The target was the EXLDI protein from the Terrabacteria group.

Target sequence: MATKNIYVAEADLHLFDDAAKYAGSVSAAVIQALQDFLSIQRNKSEGYDKIELNLYEKGVRRKVMFYGMKITRVERPADGGIRIDTIYKTAKGQFAVATKVRKELPNWAQGNPHVWENPQSWSYDFWNLGDRVLNVYPDIESLKEKDAYLAECCESSLSEKPYEFLDI

Starting binder: SKLTYKEIPEKIIKQAEKLINEIIDIKKGGKKVDKEKLEIAKKILRHVDEILDNADILDVDDDLLKRVRKVKKILENLLEEAKKQ

Computed backbone of the complex, before any changes:
């Protein structure tokens, strides 16, 4: 058992009492806070970044955050545009699949190139790129059952070598 | 030919950089930045935020993304300074 002494500015003293209300003691609050901080630092050192996504589904906008590493991005034709699936390996070992159908550019954005010289005329409807949904799969086999092609892309990307050696 | 989604972020950033330079020149001349120009800056900043939020969908490359982040920081600083004039 040991004690640690820290300097605490008077403006910050309340943090200890306030945090202790949730953790049951000052010591428990501090240890939990340090463990959370170290978890974040370990994720960063292992290549897992903070991933923030704006989801939009059936008129509801959500902002979500998790720690993950982008595995691959897959484009496939879809009705109304291009289907884009971005697959992340999460820090907890799951597969997060963010899906969006990217619509064709609206006529105002592509028809007259001078429109992009006049910011006053720009509208925000350009950013309504369609629904963006996130599906999380506990393992690659669960993903394979839902979308075998995406699972194959993930497996190829995770095992990819930068070069193929040809013995010729 | 038609514009692609990849081209639009660069067009937005070019306009943001142009406006930034105009605002900096006005301030170097010792003048206040007019409200119309500040409203355009706010509008552009909102589009810059959308680029960052949709970078993966738009397939924005790393070099352009660095420019976008730099432009965002500069615009935010300029708009914050303008609240004091």

Every structure and binding effect described here was predicted by computation rather than measured.

The first step made the binder swaps I12Q and D53L. I12, in helix 1, lay against target W116, W122 and W127, while D53, in helix 2, hydrogen-bonded to target N54 and, through its backbone, R132. Predicted binding after the swaps was greatly reduced, and the starting design remained the baseline. No reliable bound arrangement emerged, so contacts could not explain the loss.

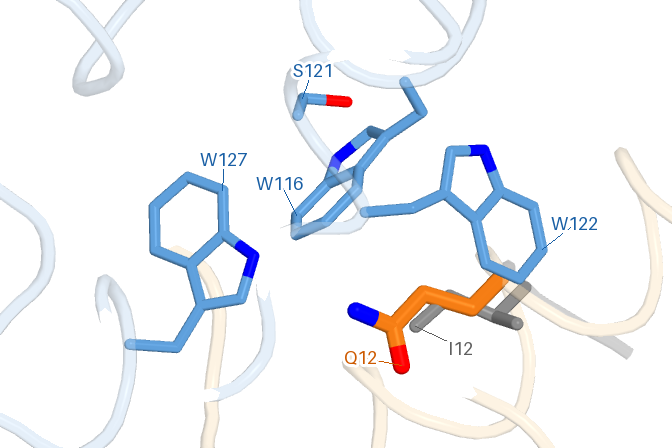
Binder swap I12Q beside target W116, W122 and W127, with the old side chain gray, the new one orange and target residues blue. Throughout, dashed lines are the polar contacts of just the one model drawn; some don't hold up in repeat predictions, and the text doesn't count them.

The second step combined I12Q and D53L with H47F, replacing a helix 2 histidine that touched target W122 and Y124. Built from the baseline, this variant was predicted to be by far the weaker binder and was dropped. It too could not be placed reliably, so the phenylalanine did not rescue the pair.

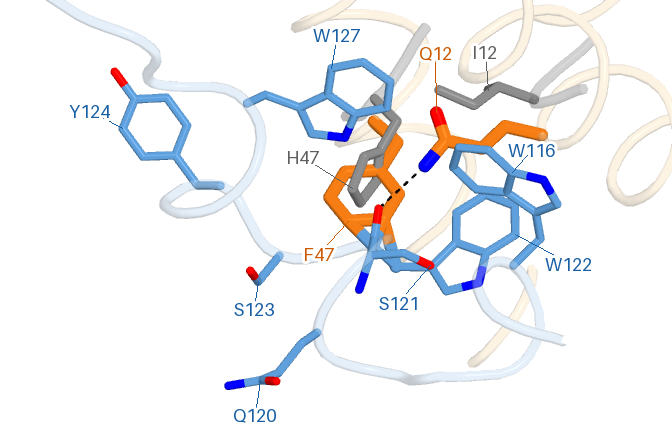
H47F and I12Q with target W116, W122, Y124 and W127.

Step three brought in L3R and E50V. L3, in the opening loop, touched target W116, and E50, in helix 2, touched target W127. Predicted binding showed no clear move in either direction, and neither swap was kept. R3 only grazed target P106, while V50 met target Y124 and W127, so losses and gains may have cancelled.

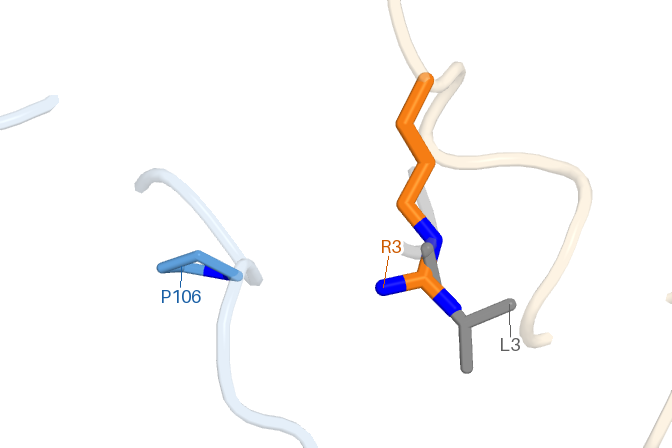
L3R near target P106, with the old binder laid onto the new pose.

Step four grouped H47F and D53L with I57V. H47 touched target W122 and Y124, D53 bonded to target N54 and R132, and I57, at the end of helix 2, rested against target I84, K100, R102 and R132. Predicted affinity turned out higher, and all three swaps entered the baseline. F47 added target W116 and F126, L53 added target E52 and K63, and V57 kept its backbone hydrogen bonds to target R73 and R102. Wider nonpolar contact plausibly helped, although no swap was tested alone.

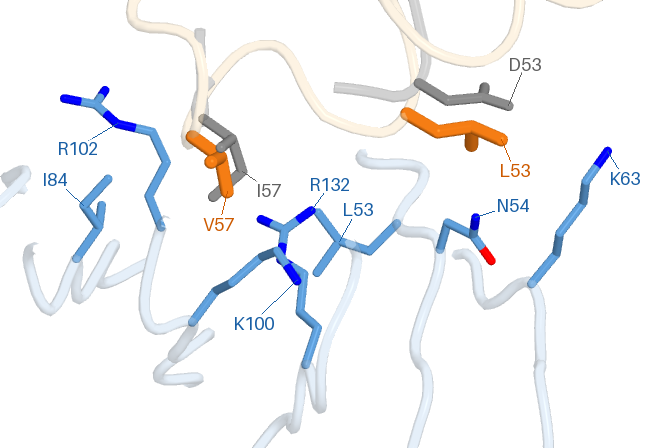
I57V and D53L with target N54, K63, K100, R102 and R132.

Step five introduced I12L, L52P and L58M. I12 touched target W116 and W122, L52 in helix 2 grazed target E52, and L58 in the following loop met target W127. With these swaps in the binder, predicted affinity fell, and the baseline stood. L12 kept its partners and M58 added target F126, but binder D56 lost its bonds to target R73 and R132. Proline may have distorted the helix, despite a new backbone hydrogen bond to target N54.

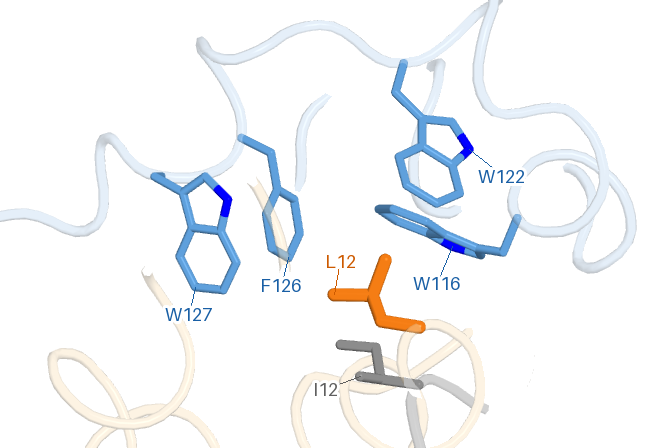
I12L with target W116, W122, F126 and W127.

Step six made I12V, I40L and F47L. I12 and F47 shared target W116 and W122, and I40, in helix 2, lay on target P119 and Q120. The computed call was far worse, and the swaps were discarded. No dependable complex was obtained. Shrinking two side chains facing the same tryptophans was one possible cause.

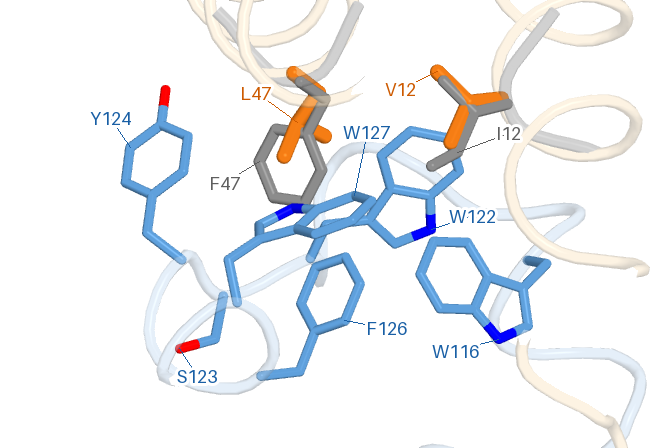
F47L and I12V with target W116, W122, Y124 and F126.

Step seven paired V57Y with D59W. V57 sat against target K100 and R102, and the loop residue D59 against target R73. Modelled binding afterward was sharply reduced, leaving the baseline in place. Y57 touched only target K100 and lost both backbone hydrogen bonds, while W59 found no lasting partner. Large rings probably fitted this basic patch poorly.

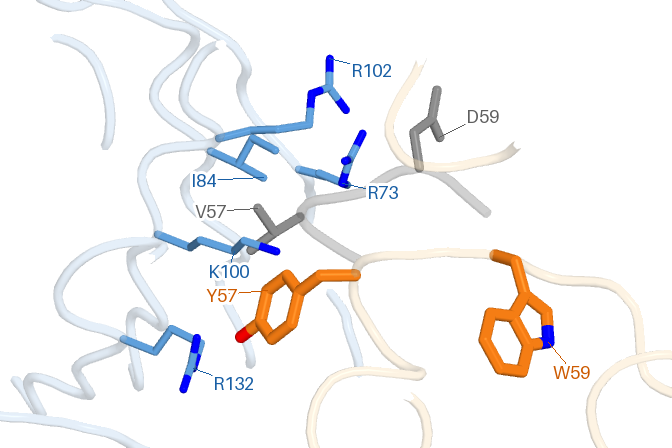
V57Y and D59W with target R73, K100 and R102.

Step eight tested Y5W, E36K and I51V. Y5, in the opening loop, touched target R102 and L105 and hydrogen-bonded to the K103 backbone. In helix 2, E36 bonded to target Q120 and I51 touched target W127. The variant was predicted to be neither clearly stronger nor weaker and was not retained. W5 added target F126 and L129, V51 kept its partner, and K36 lost the hydrogen bond, perhaps offsetting the larger ring's contacts.

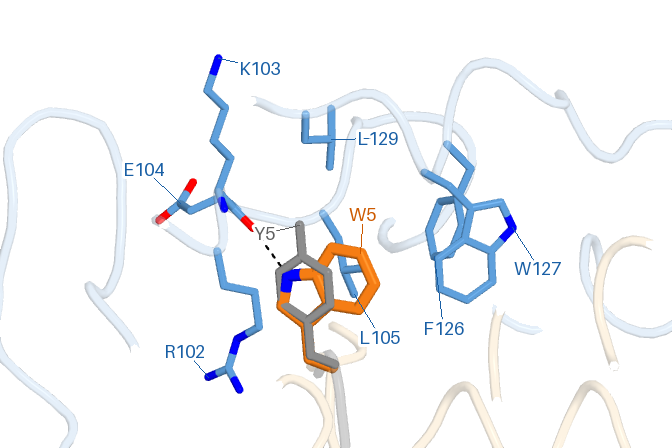
Y5W with target R102, K103, L105, F126 and L129.

Step nine placed I40L, K43R and D56S in helix 2. I40 touched target P119 and Q120, K43 bonded to their backbones and that of W122, and D56 bonded to target R73, T86 and R132. Predicted binding moved steeply downward, and the baseline held. L40 kept its contacts, and R43 kept its hydrogen bonds but no longer lay along target W122 and Y124. S56 merely brushed target K100, so losing aspartate's salt bridge to R132 likely contributed.

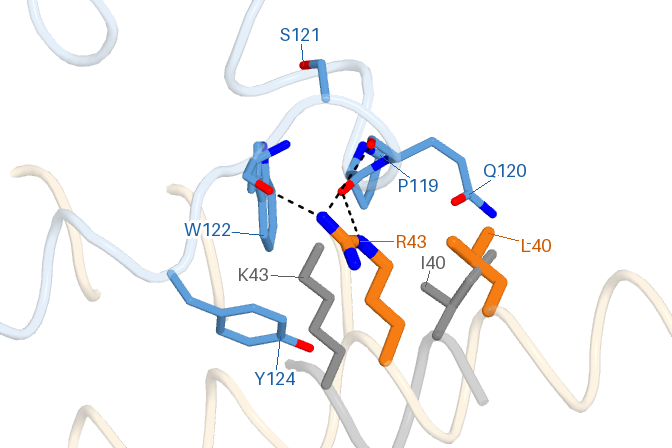
K43R and I40L with target P119, Q120, W122 and Y124.

Step ten comprised E36Y, F47W and E50Q. E36 bonded to target Q120, F47 sat among the target's aromatic residues, and E50 touched target W127. Predicted affinity turned out essentially unchanged, as did the baseline. Y36 kept the hydrogen bond, W47 reached target W108 and W127, and Q50 bonded to target Y124. Binder L3, however, lost target Q110 and P113, which may have balanced the gains.

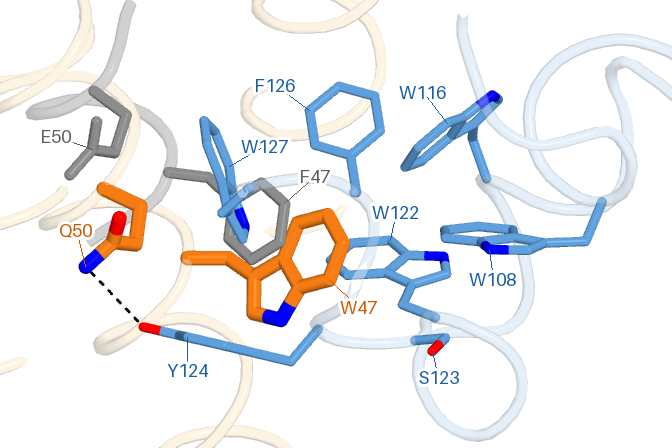
F47W and E50Q with target W108, W122, Y124 and W127.

Step eleven applied F47H, D56S and D59N. F47 touched target W116, W122, Y124 and F126, D56 paired with target R132, and D59 touched target R73. When these went into the binder, expected affinity fell greatly, and none was kept. H47 bonded to target W127 but lost W116 and F126, S56 traded the salt bridge for a hydrogen bond, and N59 kept its contact. Reduced ring contact and removal of two negative charges beside arginines were both plausible causes.

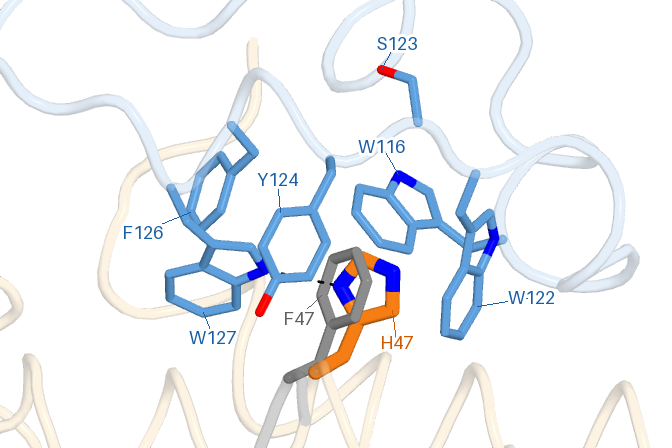
F47H with target W116, W122, Y124, F126 and W127.

Step twelve joined I12Q to V68A. I12 lay against target W116 and W122, while V68, in helix 3, had no lasting target contact. The predicted call was better, and both swaps were carried forward. Q12 retained both tryptophans, A68 stayed off the interface, and binder K11 gained a salt bridge to target E117. The contacts did not clearly explain the gain. This design differed from step two's only by I57V and V68A, suggesting that the effect of Q12 depended on context.

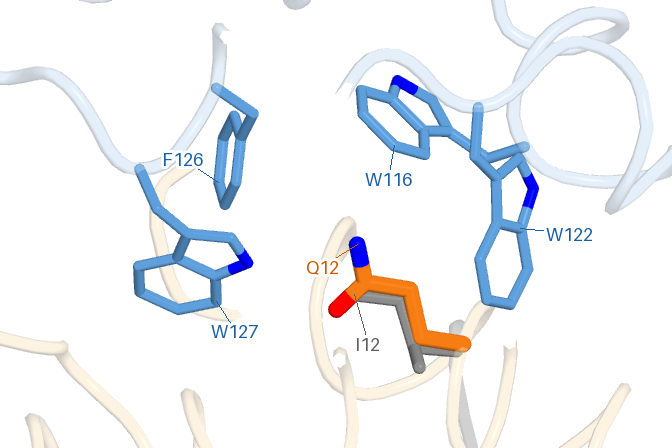
I12Q with target W116, W122, F126 and W127.

Step thirteen made Y5R, Q12M and R46Q. Y5 touched target R102, L105 and L129, Q12 touched target W116 and W122, and R46, in helix 2, lay on target Y124. Computed binding afterward was much reduced, and the baseline stayed. R5 paired with target E104 but sat near the like-charged R102 and lost both leucines. M12 added target W127, and Q46 lost contact. Repulsion and lost nonpolar contact may both have mattered.

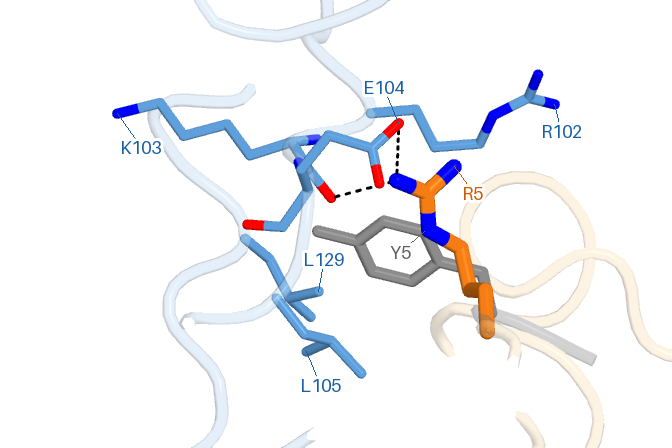
Y5R with target R102, E104, L105 and L129.

Step fourteen combined Y5F, K11I and E50D. Y5 bonded to the target K103 backbone, K11 in helix 1 met target W116 and E117, and E50 bonded to target N54 and Y124. This variant was predicted to be the stronger binder and became the baseline. F5 touched target R102, L105 and W127, I11 lay on target W116 and E117, and D50 bonded to target N128, though near the like-charged D125. Binder I8, P9 and Q12 also gained target W127, so better enclosure of that ring was a likely reason.

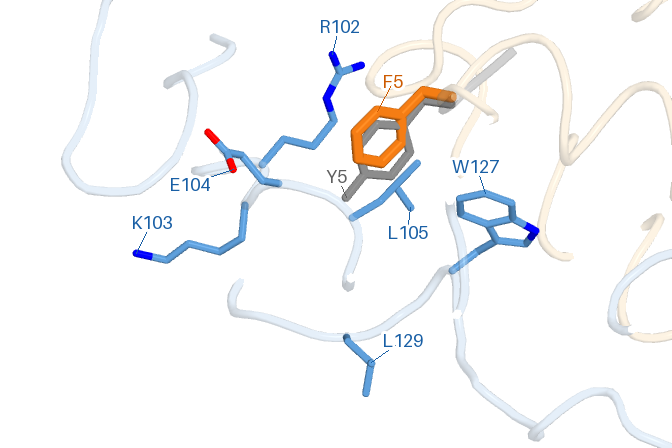
Y5F with target R102, K103, L105 and W127.

Step fifteen introduced F5E, I44M and I51M. F5 touched target R102, L105 and W127, I44 in helix 2 touched target P119 and W122, and I51 grazed target W127. Predicted binding moved sharply downward, and the swaps were dropped. E5 formed a salt bridge with target R102 but lost L105 and W127, while both methionines kept the old partners. The charge pair apparently could not replace the ring.

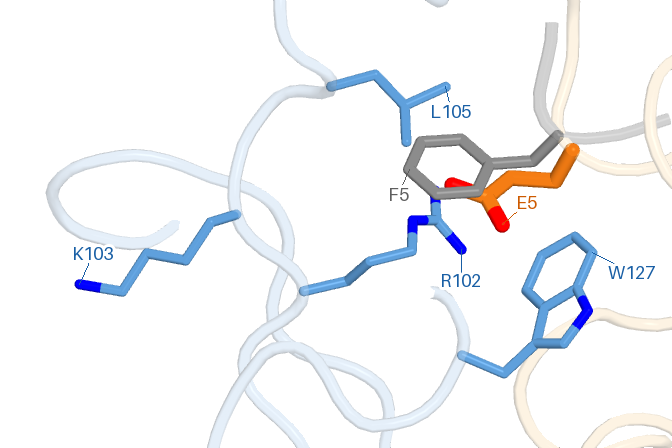
F5E with target R102, L105 and W127.

The best design came from step fourteen and was predicted to bind far better than the start. It carried Y5F, K11I, I12Q, H47F, E50D, D53L, I57V and V68A.

Final binder: SKLTFKEIPEIQIKQAEKLINEIIDIKKGGKKVDKEKLEIAKKILRFVDDILLNADVLDVDDDLLKRARKVKKILENLLEEAKKQ

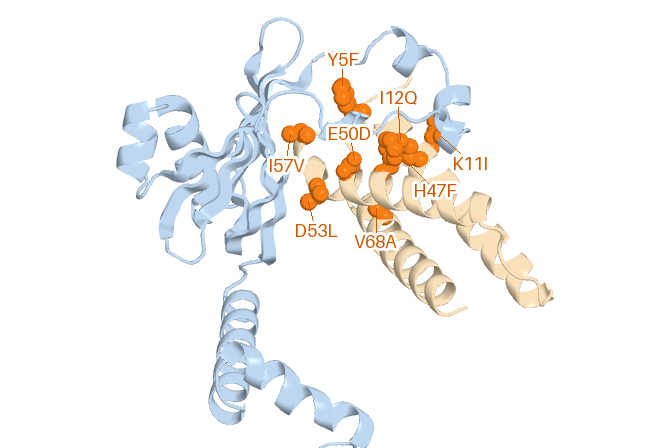
The final complex, with the target pale blue, the binder pale orange and side chains differing from the start as orange spheres.

Overall, the predictions favored covering target W116, W122, Y124 and W127 with aromatic side chains at binder positions 5 and 47 and nonpolar ones at 8, 11, 44 and 58, with glutamine at 12 suiting only the later background. They also favored lysine at 43 against the target backbone, arginine at 46 on target Y124, and a compact valine at 57 between aspartates 56 and 59, facing the target's arginines. Because swaps came in groups, what to avoid remained an inference: charge at 5, smaller side chains at 47, proline within helix 2, serine at 56, and bulky rings at 57 and 59.